The target is an NlpC/P60 family protein from Bacillus, possibly just one domain of it: MKKYEGKPYKYGGNSPKTGFDCSGLMQWGYGTQGIKLPRTAQDQYNKTTRVEKKALQPGDLVFFKGTVAGKSGITHVGMYIGNNKFYSASNSGVGEASLDSTYWSKYIAGYGRIK
The starting binder is a 94-residue minibinder: SKKERKTAIKVMIRMFMADLDVNFPKKSKVEMRLKIAFDLVKEFADDPEVLADLKKERKEVTKELKKAKDEKERKKVKEKMKKIFKKIIKILKQ

Predicted starting complex, target first:
Amino acid sequence: MKKYEGKPYKYGGNSPKTGFDCSGLMQWGYGTQGIKLPRTAQDQYNKTTRVEKKALQPGDLVFFKGTVAGKSGITHVGMYIGNNKFYSASNSGVGEASLDSTYWSKYIAGYGRIK
Amino acid sequence: SKKERKTAIKVMIRMFMADLDVNFPKKSKVEMRLKIAFDLVKEFADDPEVLADLKKERKEVTKELKKAKDEKERKKVKEKMKKIFKKIIKILKQ
Repeated sequence: MKKYEGKPYKYGGNSPKTGFDCSGLMQWGYGTQGIKLPRTAQDQYNKTTRVEKKALQPGDLVFFKGTVAGKSGITHVGMYIGNNKFYSASNSGVGEASLDSTYWSKYIAGYGRIK
Repeated sequence: SKKERKTAIKVMIRMFMADLDVNFPKKSKVEMRLKIAFDLVKEFADDPEVLADLKKERKEVTKELKKAKDEKERKKVKEKMKKIFKKIIKILKQ
């Protein structure tokens, strides 16, 4: 059984009560500080300022493409939390993963900073 | 800027707190998240006594987490962890 093939994220959620998809978690998190992010991962990529990996700081966004079969563009987003790790909501739930993991490293599409 | 860094760290901490509210993360994840938050706030705390108190609270909560045997005890530890996160957010708000 393929774990990630074509499945939508949980509920399309953007709150702790309903659960989160990847971009909804970022939207909610920055929303707690009065910063309004767009709803989709692609729009979050477009709105944020590009950052190189060497300049990453906790809170910067990490963007991925190719993690959803048949979809082009940005398909996943997380938050860099230091120590080469990011925090995101995925089909496996909310949690941390390494930027160097064998799965995620293949799909990194870039980094972004909110102004 | 220093303000933008504080804001980003507060966002991260709010995400960690939200996960605590809806899940019981594994002990290793909670310990890691508390350490990350503590290490980041050190750049912004002026009072070494505040840092010492936070460090003590973090270590005590970590010990209590390792000893928690049932859901009731884990829930009490969860509330203490949230208090630590809230104290860190308060430091970052100044």
Everything below, structures and binding outcomes alike, is computed from models of the two proteins together; none of it has been measured.

The first mutant carries two edits, V11A and M32R. In the starting binder, V11 sits on helix 1 against the target's G29, Y30, Q33 and M79, while M32, on helix 2, lies against the target's K85 and E96. Relative to the starting binder, the pair is predicted to make the interaction with the target stronger. A11 now touches only Y30, whereas R32 reaches N83 and K85 and forms a salt bridge with E96. Elsewhere, the binder's D19 gains a hydrogen bond to the target's Y87. A likely reason is that arginine offers E96 a positive charge, which methionine cannot, though the two edits are not separated here. Both are kept, and this binder becomes the template.

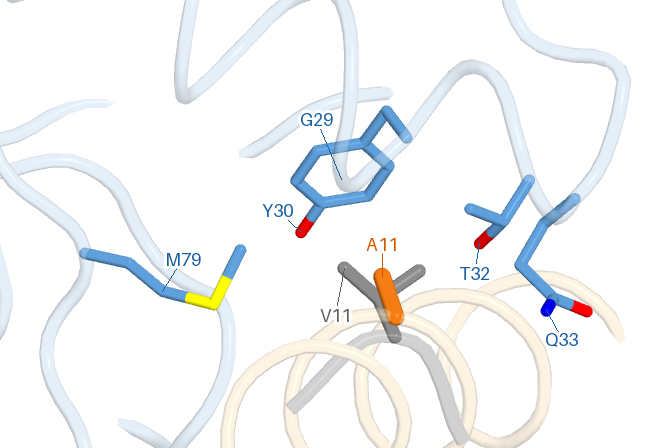
Close-up of V11A, with the old side chain in gray, the new one in orange and target residues including Y30, Q33 and M79 in blue. Here and below, any dashes link polar atoms that lie close in one sampled model; the text follows the consensus of the predictions, so the two can differ.

Next come E4D and R33N. In the template, E4 rests against the target's K115 near the start of helix 1, and R33 on helix 2 makes a salt bridge with E96. If you make these two edits in this binder, predicted binding to the target goes down. D4, one carbon shorter, hardly meets K115, and N33 hydrogen-bonds to the target's Y87 instead of pairing with E96. Asparagine has no charge to offer E96, which probably hurts. The template stays as it was.

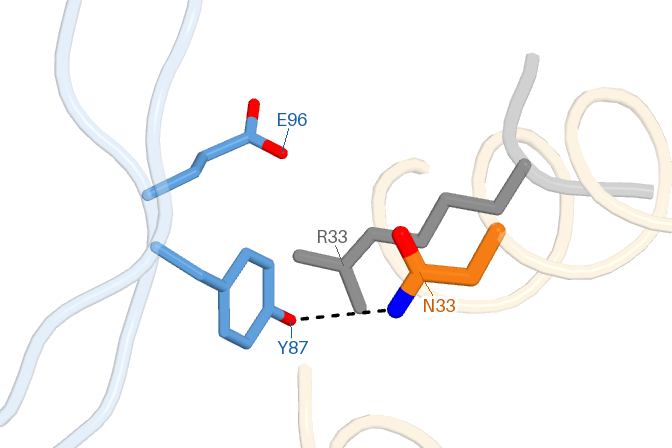
Close-up of R33N beside the target's Y87 and E96.

The next mutant combines A8G, V22E and N23Y. A8 touches the target's Y30; V22, near the end of helix 1, only grazes K7; and N23, in the loop, makes faint contact with Y87 and V94. The three edits yield a binder that, compared to the template, is predicted to grip the target less firmly. E22 does settle against K7, but G8 has little contact left and Y23 finds no steady partner. Glycine also tends to loosen a helix, so A8G is a plausible culprit, though not a proven one. The template is unchanged.

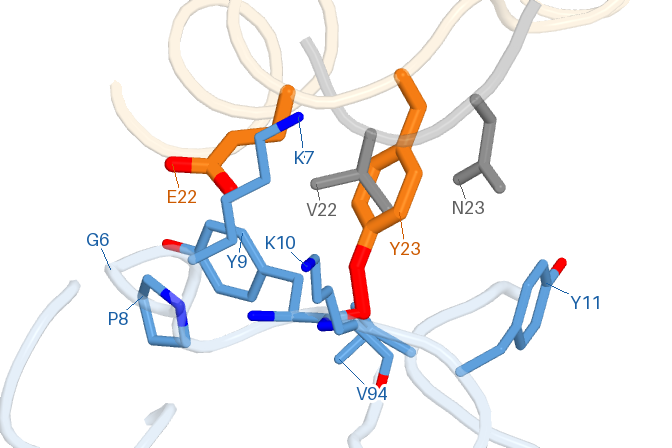
Close-up of V22E and N23Y near the target's K7, Y9 and V94.

Now take A8N, K10R and A11S, all on helix 1. A8 and A11 both touch the target's Y30, and K10 lies along Q33. Together the edits are a large predicted loss for binding. Yet N8 hydrogen-bonds to Y30 and to the backbone of I114, R10 hydrogen-bonds to Q33, and S11 still touches Y30. The only contact listed as lost is the one between the binder's T7 and Q33, so the contacts do not explain the size of the drop. The template stands.

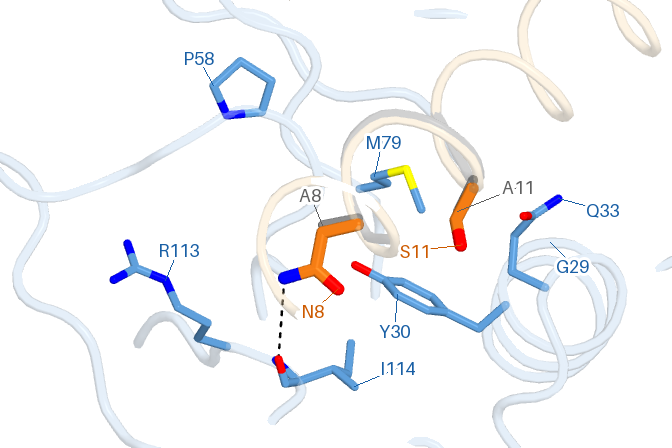
Close-up of A8N and A11S around the target's Y30, Q33 and I114.

M15K, F16N and A18T change the middle of helix 1. M15 fits among the target's L25, M26, G29 and M79, F16 meets I81, and A18 touches W28. The mutant is set against the template, and its predicted binding to the target is found to be far inferior. The model cannot settle on a placement for this binder, so there are no new contacts to read. Putting a charged lysine and a polar asparagine where greasy side chains sat is the likely problem. None of the three is kept.

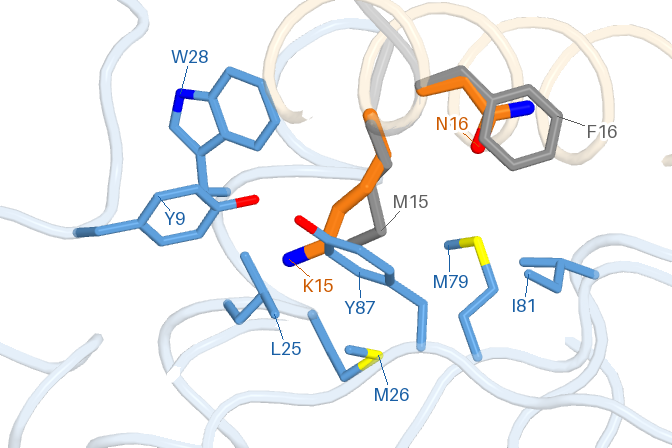
Close-up of M15K and F16N, with the mutant laid onto the earlier design's pose, near the target's L25, M26, M79 and I81.

D21E and V22E sit side by side at the end of helix 1. D21 touches the target's M1, and V22 only grazes K7. From what the model says, this pair likely has no effect on binding. E22 forms a salt bridge with K7 and also touches P16, while E21 has no steady contact. Meanwhile D19 trades its hydrogen bond to Y87 for one to the backbone of K7. The new charge pairing may simply be offset by what is lost around it. The template is retained.

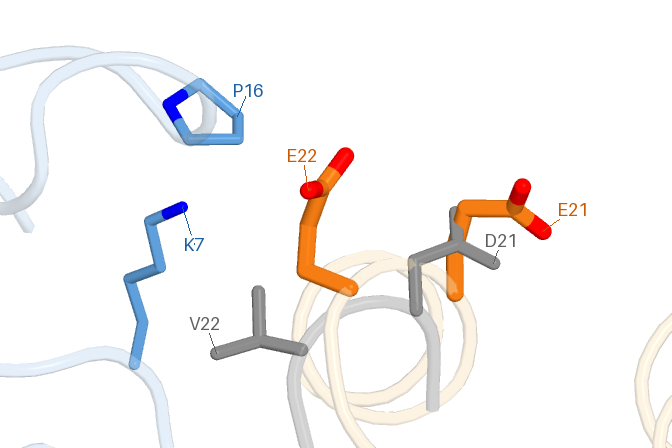
Close-up of D21E and V22E, with the old binder laid onto the new pose, near the target's K7 and P16.

A8Q and I36A come together. A8 touches the target's Y30, and I36, on helix 2, lies loosely near I81, G82 and N83. Relative to the template, these edits are predicted to make the interaction with the target weaker. Q8 touches Y30 and G59 and hydrogen-bonds to D60, but A36 keeps no steady contact. Trimming isoleucine removes greasy surface, which may cost more than the glutamine earns. The template remains.

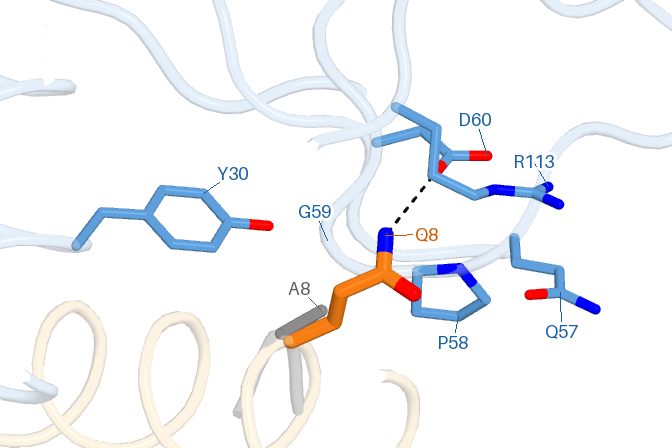
Close-up of A8Q near the target's Y30, G59 and D60.

Consider R5N, F16W and V22I. R5 contacts the target's Q57 and hydrogen-bonds to it, F16 meets I81, and V22 grazes K7. If you make these edits in this binder, predicted binding to the target goes down sharply. The complex is not placed reliably, so no single edit can be blamed from contacts. One possibility is that tryptophan is too big for the space phenylalanine fills. The template carries on.

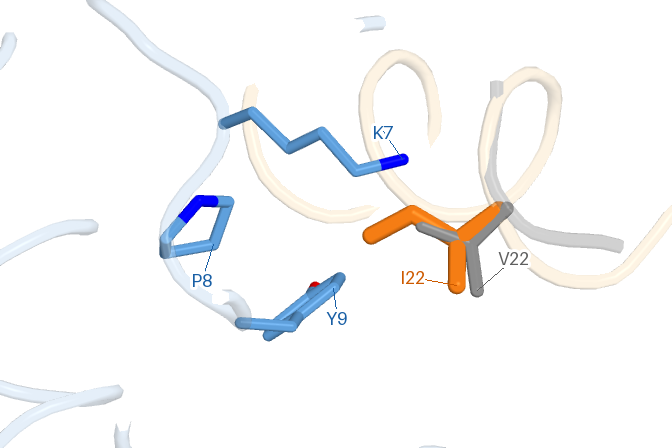
Close-up of V22I, with the mutant laid onto the earlier design's pose, near the target's K7, P8 and Y9.

F16H, D19E and L40V follow. F16 meets the target's I81, D19 hydrogen-bonds to Y87, and L40, on helix 2, rests on P58. The three edits yield a binder that, compared to the template, is predicted to grip the target far less firmly. E19 keeps the contact and hydrogen bond with Y87, but H16 and V40 hold only traces of theirs. Histidine is more polar than phenylalanine and valine is smaller than leucine, so lost greasy contact is the likely cause. The template is not replaced.

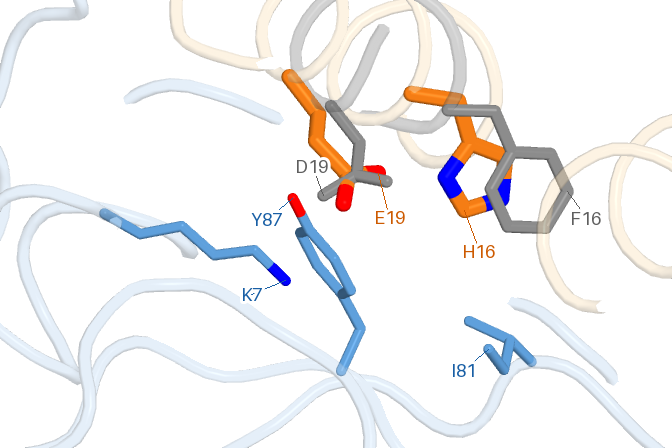
Close-up of F16H and D19E near the target's K7, I81 and Y87.

In the next mutant, E4T, R5G and L40Y meet the target's K115, Q57 and P58 respectively, the places where E4, R5 and L40 sit in the template. The combination is a predicted loss for binding. T4 has only slight contact with I114, G5 has none that lasts, and Y40 still covers P58. Glycine has no side chain to reach Q57, which likely matters. The template holds.

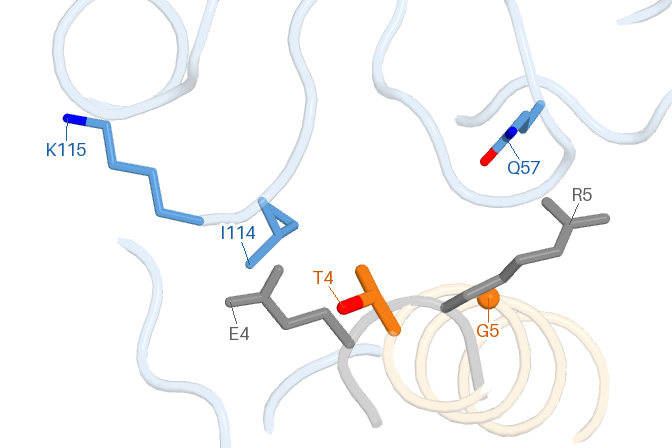
Close-up of E4T and R5G near the target's Q57, I114 and K115.

K10D, R33K and L40M are tried together. K10 lies along the target's Q33, R33 pairs with E96, and L40 rests on P58. This mutant is set against the template, and its predicted binding to the target is found to be far inferior. D10 hydrogen-bonds to Q33, and M40 touches both P58 and I81, but K33 contacts Y87 and no longer pairs with E96. Losing that salt bridge is a reasonable suspect, even though lysine keeps the positive charge. The template is kept.

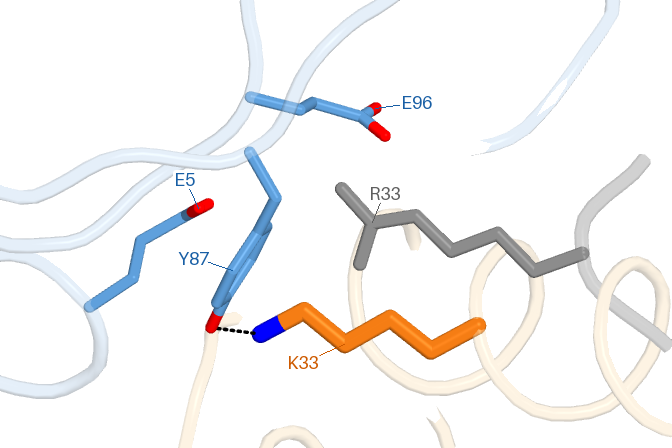
Close-up of R33K near the target's E5, Y87 and E96.

E4F, A8I and A11R all enlarge or reshape helix 1 side chains. E4 touches the target's K115, while A8 and A11 both touch Y30. From what the model says, the trio likely diminishes binding by a wide margin. No dependable placement emerges. Two small alanines beside Y30 have become bulky, and crowding there is the probable trouble. The template does not change.

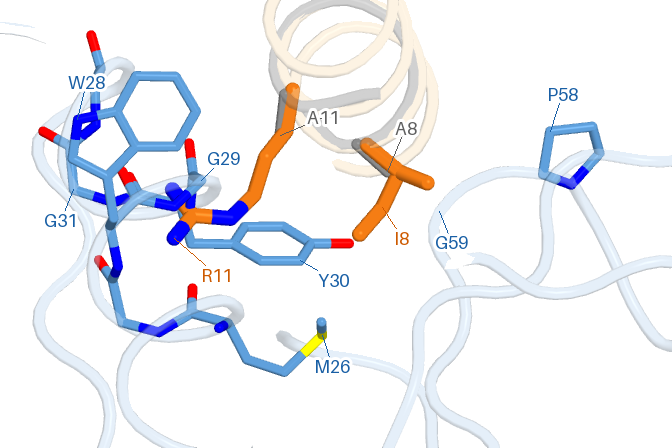
Close-up of A8I and A11R, with the mutant laid onto the earlier design's pose, near the target's Y30, T32 and P58.

Next are R5K, A18E and R32K. R5 hydrogen-bonds to the target's Q57, A18 touches W28, and R32 contacts N83 and K85 while pairing with E96. Relative to the template, these edits are predicted to make the interaction with the target much weaker. K5 hardly meets Q57, and E18 touches P16 and W28. K32 is left near K85, like charge facing like, without the salt bridge to E96, which likely contributes. The template persists.

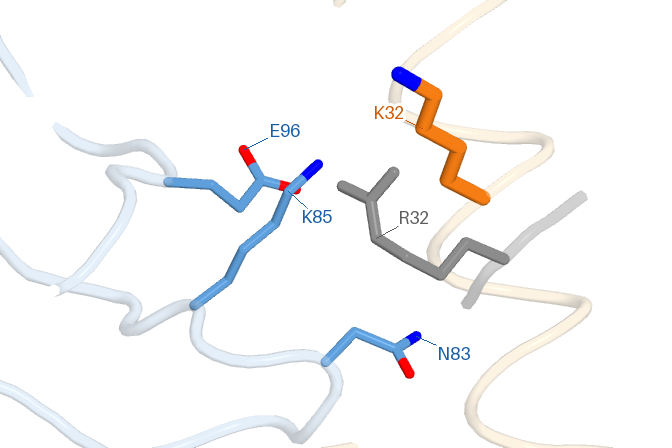
Close-up of R32K near the target's N83, K85 and E96.

A8M and R33M alter one residue on each helix. A8 touches the target's Y30, and R33 pairs with E96. If you make both edits in this binder, predicted binding to the target goes down steeply. The model gives no trustworthy placement. Methionine is much larger than alanine and cannot pair with E96, so either change could be at fault. The template is untouched.

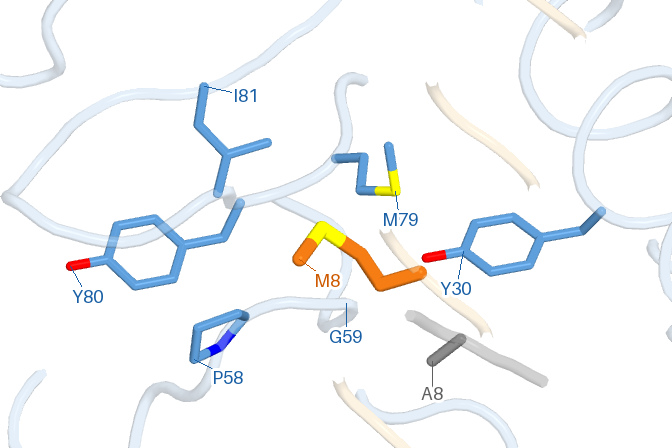
Close-up of A8M near the target's Y30, P58 and M79.

E4L, A18M and V22E are all on helix 1. E4 touches the target's K115, A18 touches W28, and V22 grazes K7. The three edits yield a binder that, compared to the template, is predicted to grip the target more firmly. L4 reaches I114 and K115, M18 spreads over F20, W28 and Y87, and E22 forms a salt bridge with K7. The added greasy contact at 18 probably helps, although the share owed to each edit is unknown. All three are carried forward in a new template.

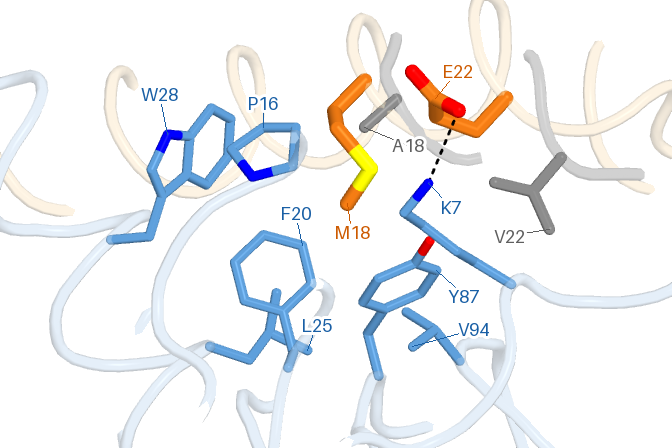
Close-up of A18M and V22E near the target's K7, F20, W28 and Y87.

On this template come T7I, K10R and N23Y. T7 touches the target's I35 and I114, K10 lies along Q33, and N23 touches G6 and hydrogen-bonds to the backbone of K7. Together the edits are predicted to be binding-neutral. I7 adds Y30 to its contacts, R10 hydrogen-bonds to Q33, and Y23 touches G6, K7 and V94 but gives up the hydrogen bond. Gains and losses may roughly cancel. The template stays.

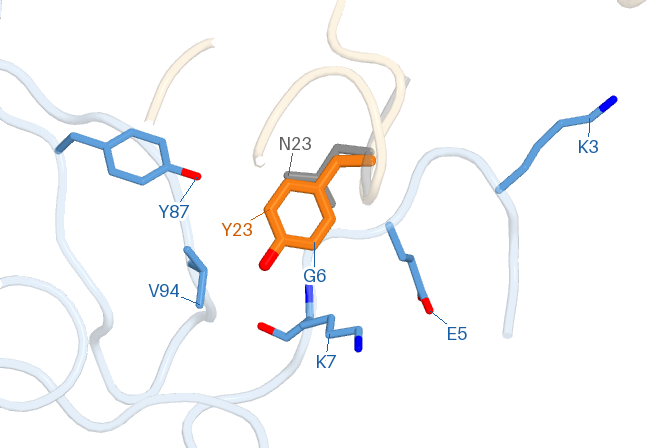
Close-up of N23Y near the target's G6, K7, Y87 and V94.

The best design overall is therefore the template carrying V11A, M32R, E4L, A18M and V22E, predicted to bind far better than the starting binder: SKKLRKTAIKAMIRMFMMDLDENFPKKSKVERRLKIAFDLVKEFADDPEVLADLKKERKEVTKELKKAKDEKERKKVKEKMKKIFKKIIKILKQ

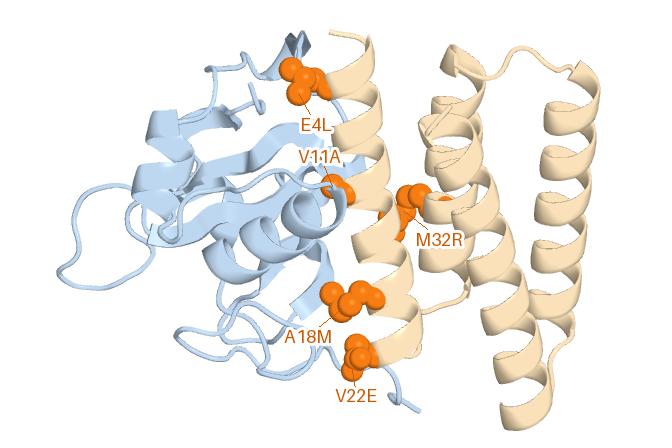
The whole final complex, with the target in pale blue, the binder in pale orange and the side chains that differ from the start as orange spheres.

What the predictions favor is a helix 1 with a greasy face. M15 sits among the target's L25, M26, G29 and M79, F16 meets I81, and M18 covers F20, W28 and Y87. Every replacement tried at 15 or 16 belongs to a mutant that loses badly, so these are best left alone. Beside Y30, small is safer: all five replacements of A8 appear in losing mutants, and A11 does best as alanine, though other edits always came along. On helix 2, L40 on P58 is also worth keeping.

Charge matters at the edges. R32 and R33 both pair with the target's E96, and every mutant that replaces either one loses, even when lysine keeps the charge. R5, at Q57, likewise has no successful substitute. E22 suits K7, but V22E appears in a losing, a neutral and a winning mutant, so its benefit is modest or depends on context. Position 10 seems to accept lysine or arginine near Q33, while aspartate appears only in a large loss. Avoid polar side chains in the greasy center, bulk beside Y30, and edits that strip E96 of its arginine partners.